Nanobody design against a Ruminococcus WXG100 family protein

An arginine stood out on the helical face of the target, offering a binder both a positive charge and a long side chain to lie against. The target was a WXG100 family type VII secretion target from Ruminococcus, possibly one domain of it, and the binder was a 120-residue nanobody. All structures and outcomes here were computed, and no binding was measured in an experiment.

Target sequence: MVNKINYDFDLSASVINKLYEISADIEKTTSKRAADDISLLSRGWNSDSAERFIGKYTELVSDFDKISKQIAYEAEEINRISRHMYLIEKEAERLAKEDSQ

Starting nanobody: QVQLQESGGGLVQPGGSLRLSCAASGLNLGKYDSSWYRQAPGKERELVATTGGYGIYTQYADSVKGRFTISRDNAKNTVSLQMNSLKPEDTAVYYCNLFGINGRKYEDYWGQGTQVTVSS

A model of the two together, with the target as the first chain:
């Protein structure tokens, strides 16, 4: 006998896709652009102030990278739950097929 | 059409090593979660190892931690399972599994399985 599993697969897929998009946008906008910015600054600004600024900017970029990775981690956590629920649905369908024989 | 082909199984002595490989065709491996399952006679299929499609998490069954390593090669579109320090209780059919989202629908794919036998 198949019980309806109250898990919204369409919503979870949409949420996962959005979280990965957000994670990728953070990575592209901040981490990759920041590497270019640091390279340019290092070539044109050589002082103690430049070193301190680049150090702080690098720390900020590292923080955004951590946030991006955490968002991707949450997306993978939801996907792991979705896989579990999906496999339960498939087992329920298999049992229903056996009952109809 | 999506196809998964496992290889690398066989007979090995206890303490030995095997490397299983799963070649995927018809899809790009990179966005799918890749897993290895195994099933011994008279037992339920169990998860052995999984790695996320974006490479963020990797998880192993307690019984294989430290001995097995899952890895992916996106250039060859393959997922592999390096199995070291094999024990008789590792004897099973090993299945490759991919799980992911296509549009708004979840999909899974399974290989046919490859036999691993650990015996003296």
């Amino acid at each position: 006998m198949v019980n309806k599993i109250n898990y919204d697969f369409d919503l979870s897929a949409s949420v996962i896709n959005k979280l990965y998009e957000i994670s990728a946008d953070i990575e592209k906008t901040t981490s990759k652009r920041a590497a270019d910015d640091i390279s340019l600054l290092s070539r044109g600004w050589n002082s103690d102030s430049a070193e301190r600024f680049i150090g702080k900017y690098t720390e900020l970029v590292s923080d955004f990278d951590k946030i991006s990775k955490q968002i991707a981690y949450e997306a993978e956590e939801i996907n792991r739950i979705s896989r579990h629920m999906y496999l339960i649905e498939k087992e329920a369908e298999r049992l229903a097929k056996e009952d109809s024989q | 059409q999506v196809q998964l082909q496992e290889s690398g199984g066989g007979l090995v002595q206890p303490g030995g090593s095997l490397r299983l490989s799963c070649a995927a065709s018809g899809l790009n491996l990179g966005k799918y979660d890749s897993s290895w399952y195994r099933q011994a006679p008279g037992k339920e299929r169990e998860l052995v190892a999984t790695t996320g499609g974006y490479g963020i998490y990797t998880q192993y069954a307690d019984s294989v931690k430290g001995r097995f390593t899952i890895s992916r090669d996106n250039a060859k579109n393959t997922v592999s399972l390096q199995m070291n320090s094999l024990k008789p209780e590792d004897t099973a059919v090993y299945y490759c599994n991919l799980f992911g989202i296509n549009g708004r629908k979840y999909e899974d794919y399974w290989g046919q399985g490859t036999q691993v036998t650990v015996s003296s």

Residues are numbered sequentially along each chain, without an antibody numbering scheme. The arginine was target R83, which accepted the binder's S35 as a hydrogen-bonding partner. The binder's CDR2 lay around target E76, while CDR3 stretched from target Y86 across to A13 and I16. Each step was made on the best design so far, called the template, and compared with it.

Step 1. With T50N+Q59M, the predicted interaction was essentially undisturbed. In CDR2, T50 had held no steady contact and N50 only grazed target R83, while M59 lost the faint touch that Q59 had made with target R80. Nearby, the binder's Y57 gained a hydrogen bond to target R80 and its I56 lost contact with target E76. Such marginal exchanges apparently added up to little, and the template stayed as it was.

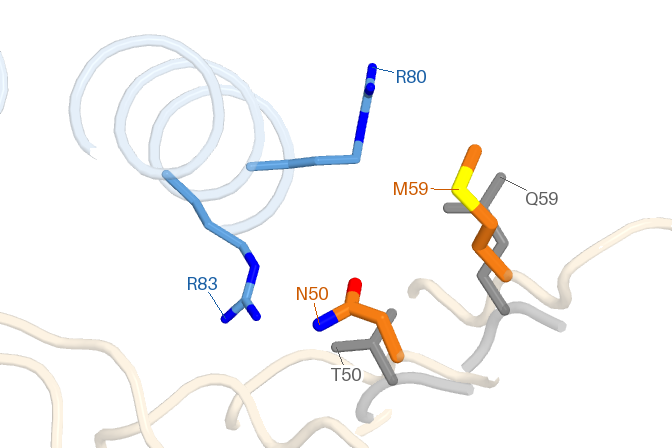
T50N+Q59M near target R80 and R83, with old side chains in gray, new ones in orange and target residues in blue. The close-ups each come from a single predicted structure, whose polar contacts are dashed; the text goes by what most predictions agree on, which may be fewer bonds.

Step 2. The S35R replacement reduced predicted affinity for the target. S35, in CDR1, had hydrogen-bonded to target R83, and the variant could not be placed reliably on the target. A long, positive side chain facing another arginine probably brought both crowding and repulsion where a small hydroxyl had fitted. Serine was kept.

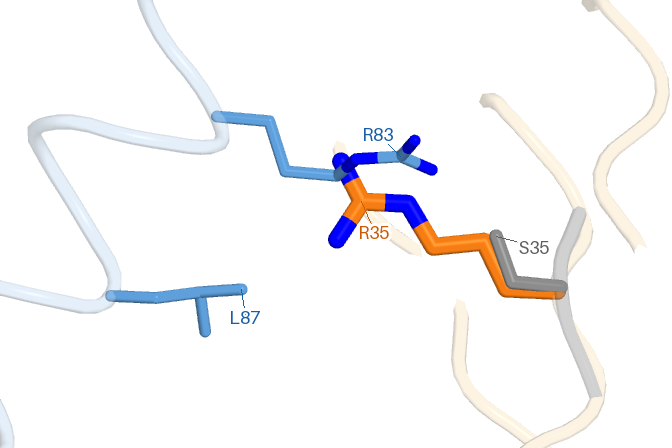
S35R beside target R83 and L87, with the variant laid onto the earlier design's pose.

Step 3. F99E+I101N was flagged for a possible loss of affinity. In CDR3, F99 had rested against target N79, S82, R83 and Y86, and I101 against target A13 and I16. With both made polar, no dependable binding arrangement emerged. Removing so much hydrophobic surface was the likely cause, though the share of each replacement was unknown. Neither was carried forward.

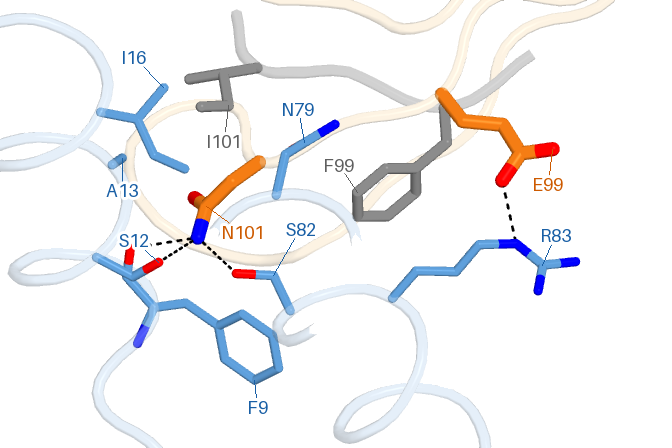
F99E+I101N with target F9, S12, A13, I16, N79, S82 and R83.

Step 4. Introduced into this binder, D108E was a roughly neutral change for predicted binding. D108, in CDR3, had lain against target Y86, hydrogen-bonded to it and formed a salt bridge with target K90. Glutamate preserved the charge with a slightly longer reach, but the variant's position on the target was uncertain, so those contacts could not be assumed to survive. The template retained aspartate.

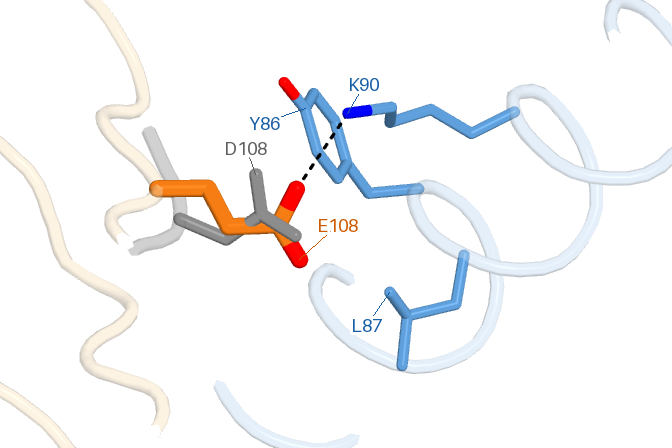
D108E with target Y86, L87 and K90.

Step 5. Due to F99W, the modelled interaction was reinforced. Tryptophan kept the phenylalanine's contact with target S82, R83 and Y86 and added hydrogen bonds to the backbone and side chain of target N79. The binder's D108 also gained a salt bridge to target R83, although its I56 and Y106 lost contact with target E76 and Y86, respectively. An indole offers a broad face and an NH donor, which plausibly suited this partly polar patch. The variant became the template.

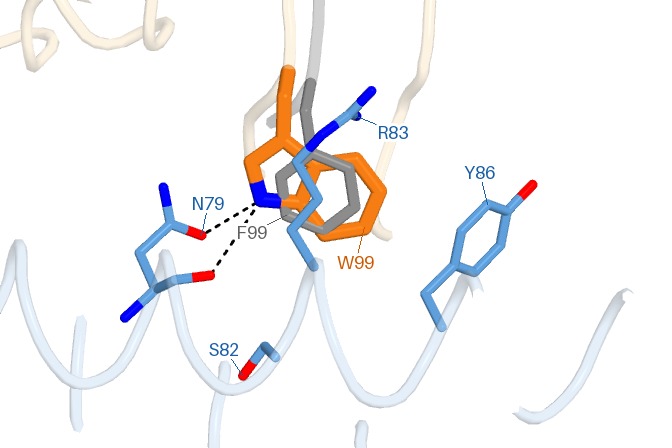
F99W among target N79, S82, R83 and Y86.

Step 6. The W99F+I101K pair sharply reduced predicted affinity, and the complex had no trustworthy pose. Restoring phenylalanine gave up the ring that had hydrogen-bonded to target N79, while lysine put a charge where I101 had met the nonpolar A13 and I16 of the target. Since F99 had supported a pose in the starting design, the lysine probably added damage of its own. Both replacements were discarded.

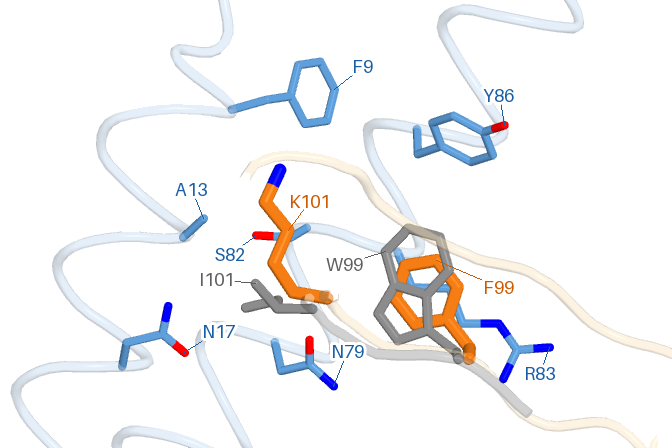
W99F+I101K with target F9, A13, N17, N79, S82, R83 and Y86.

Step 7. K31T+I56Y was flagged for a possible gain in affinity. In CDR1, K31 had found no steady partner, whereas T31 settled against target Y20. In CDR2, Y56 kept the isoleucine's contacts with target K69, A72 and Y73 and extended to target E76. The binder's Y106 also picked up target I16. The compact threonine and the broader ring each appeared to cover more of the target, so neither could be credited alone. Both entered the template.

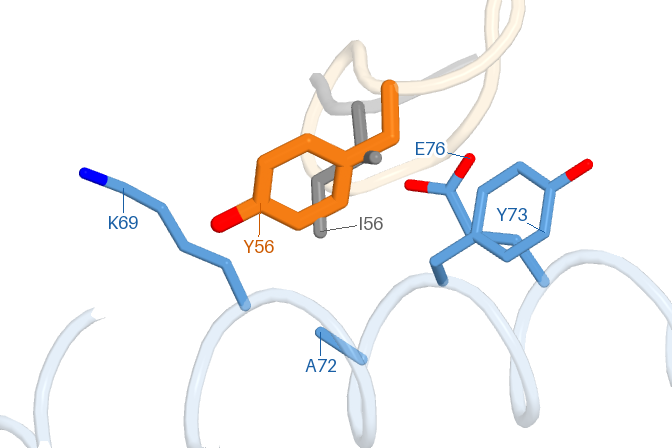
I56Y against target K69, A72, Y73 and E76.

Step 8. Introduced next, T31I was a setback for predicted binding. T31 had leaned on target Y20, but isoleucine made no lasting contact with the target. Since the longer lysine had also missed that ring, the position seemed to favor a short side chain, perhaps helped by its hydroxyl, over added hydrophobic bulk. Threonine stayed.

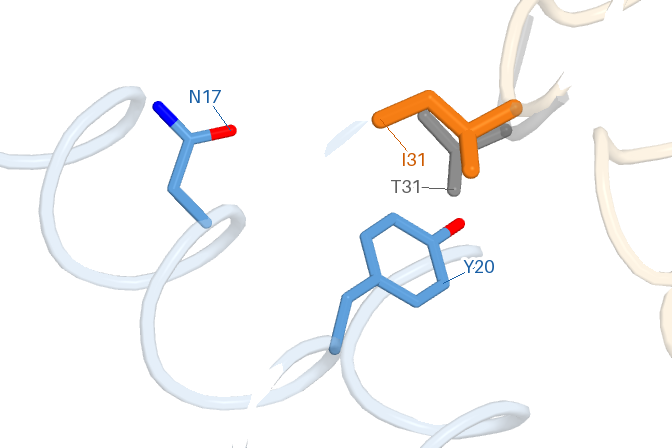
T31I near target N17 and Y20.

Step 9. With Y57S, the computed interaction was strengthened. Y57, in CDR2, had lain against target R80 and made a backbone hydrogen bond to target E76. Serine kept that bond, came up against target Y73 and E77, and hydrogen-bonded to target E77 and R80, with the backbone also engaging the latter. The smaller residue probably let the loop sit closer to this charged stretch of helix, where a short hydroxyl had ready partners. This became the template.

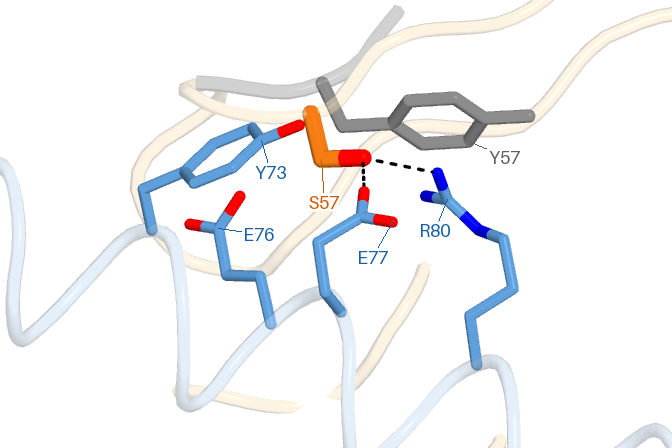
Y57S with target Y73, E76, E77 and R80.

Step 10. The K105T replacement was about neutral with respect to predicted affinity. Neither side chain at this CDR3 position held a contact with the target. The binder's neighboring R104 gained a salt bridge to target D10, and its Y54 lost contact with target A72, with no evident net effect. The template was unchanged.

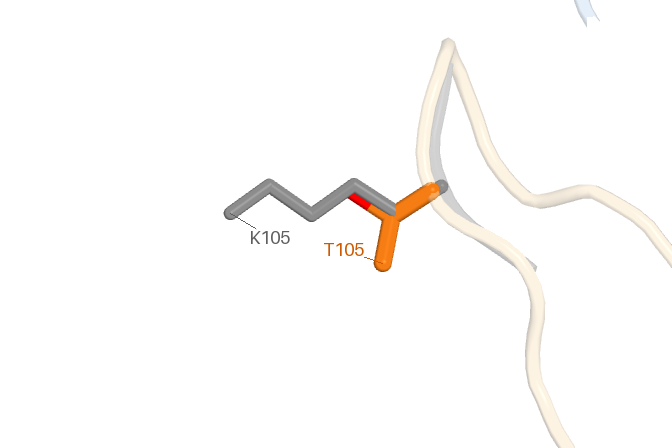
K105T, with no target residue close enough to be drawn.

Step 11. Y54W drew a flag for a possible drop in affinity. In CDR2, tryptophan preserved the tyrosine's contact with target Y20 and its backbone hydrogen bond to target E76, but no longer reached target A72. Further off, the binder lost the backbone hydrogen bond between its W99 and target N79, the contact of its Y106 with target I16, and the salt bridge from its D108 to target R83. The larger ring may have shifted the binder enough to loosen CDR3. Tyrosine was retained.

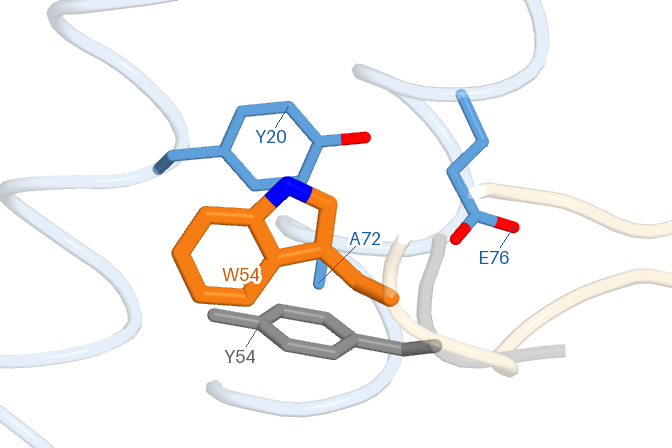
Y54W with target Y20, A72 and E76.

Step 12. Introduced together, G52Q+Y106M were a major setback for predicted binding, leaving no credible placement on the target. G52, in CDR2, had only brushed target E76. Y106, in CDR3, had nestled against target F9, A13, I16 and S82, with hydrogen bonds to target S12, S82 and the backbone of A13. Methionine lacked both the ring and the hydroxyl, and glutamine may have crowded a tight loop. The two effects could not be separated, and neither replacement was kept.

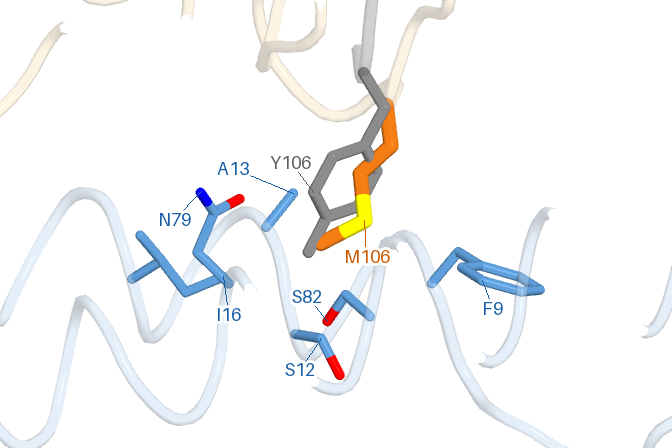
Y106M with target F9, S12, A13, I16, N79 and S82.

Step 13. Due to N97F, the predicted interaction was reinforced. At the base of CDR3, asparagine had hydrogen-bonded to target R83, whereas phenylalanine lay against both that arginine and target L87. The binder's D33 and S35 now engaged the arginine through a salt bridge and a hydrogen bond, and its framework Y37 met target L87. In exchange, the links from binder D33 to target N79, binder Y54 to target A72 and binder D108 to target R83 lapsed. The ring probably supplied nonpolar cover while CDR1 satisfied the arginine's charged tip. The variant became the template.

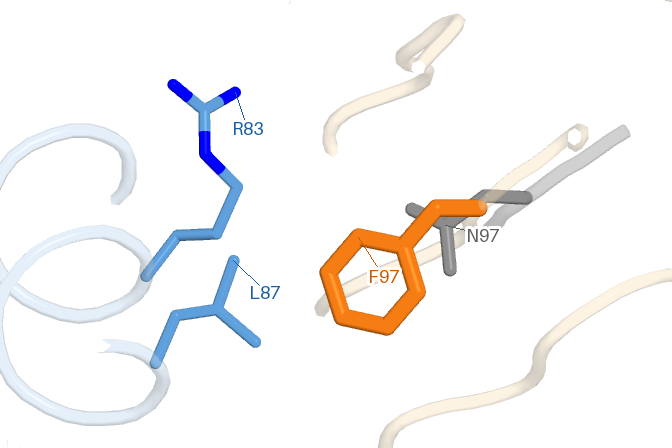
N97F against target R83 and L87.

Step 14. The R104S replacement left predicted affinity about the same. In CDR3, arginine had just skimmed target A13, and serine made similarly faint contact with target A13 and N17. Neither the length nor the charge seemed to matter much here. The template kept arginine.

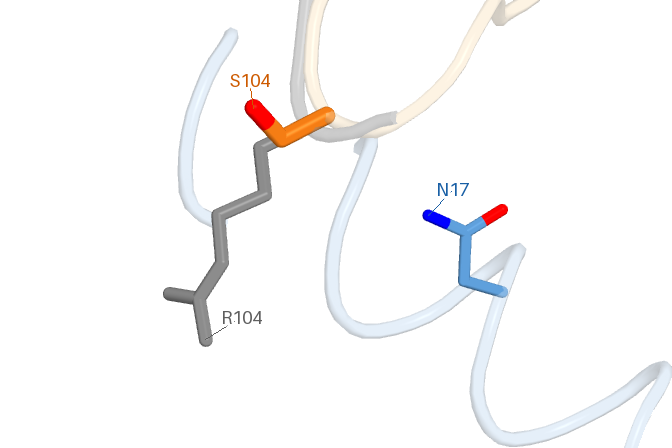
R104S near target N17.

Step 15. K105T, tried again on the updated template, was flagged as probably making no difference to affinity. Once more, neither lysine nor threonine engaged the target steadily, which fitted a position outside the interface. The replacement was not adopted.

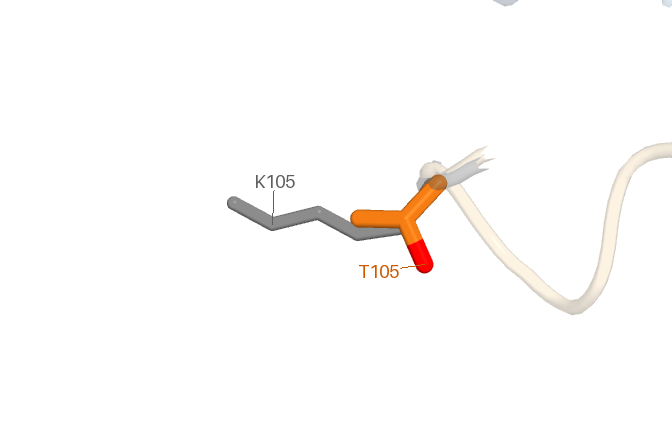
K105T, with no target residue near enough to appear.

Step 16. Introduced into CDR2, G53N was a setback for predicted binding. Glycine had made a backbone hydrogen bond to target E76, but asparagine only grazed that residue and target Y20. The binder's D33 regained its hydrogen bond to target N79 and lost its salt bridge to target R83. Binder T31 also left target Y20, and binder W99 lost its backbone hydrogen bond to target N79. The loop probably needed the compactness or backbone freedom of glycine, which was kept.

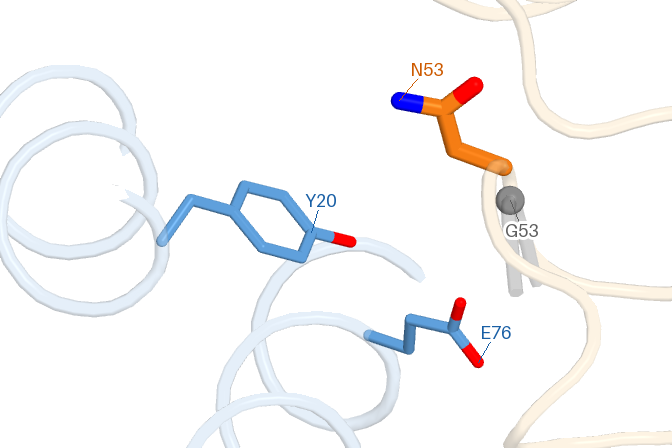
G53N with target Y20 and E76.

The best design was the template from step 13, carrying K31T+I56Y+Y57S+N97F+F99W. Its predicted binding was far better than that of the starting nanobody, and its modelled interface was of moderate confidence.

Final nanobody: QVQLQESGGGLVQPGGSLRLSCAASGLNLGTYDSSWYRQAPGKERELVATTGGYGYSTQYADSVKGRFTISRDNAKNTVSLQMNSLKPEDTAVYYCFLWGINGRKYEDYWGQGTQVTVSS

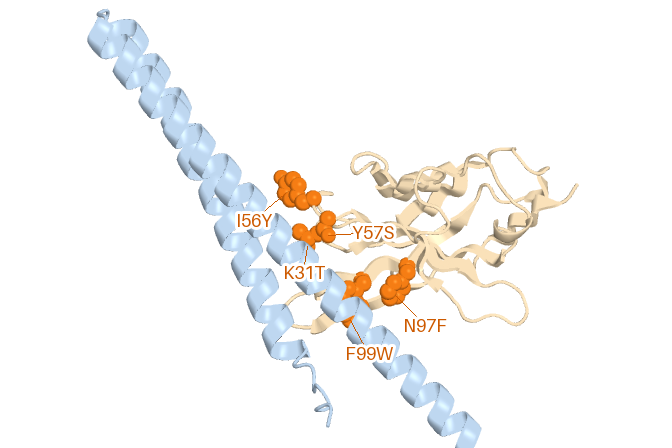
The final complex, with the target in pale blue, the binder in pale orange and the side chains that differ from the start as orange spheres.

The predictions favored a binder that surrounded target R83 with both aromatic and polar groups. Binder F97 and W99 lay along it, D33 paired with its charge, and S35, Y37 and T50 supplied hydrogen bonds. Binder W99 also hydrogen-bonded to target N79 and S82, and D108 held target Y86. On the neighboring target patch of F9, S12, A13 and I16, the favored design kept the hydrophobic I101 and the ring and hydroxyl of Y106.

Around target E76, the predictions favored a close-fitting CDR2 that bonded through its backbone, with glycine at 53, tyrosines at 54 and 56, and a small serine at 57 for target E77 and R80. A short threonine at binder position 31 suited target Y20. They disfavored arginine at binder position 35, the bulkier replacements tried at 31, 53 and 54, and the paired changes that made 101 polar or removed the ring at 106. Binder positions 104 and 105 tolerated smaller, uncharged residues but offered no predicted gain.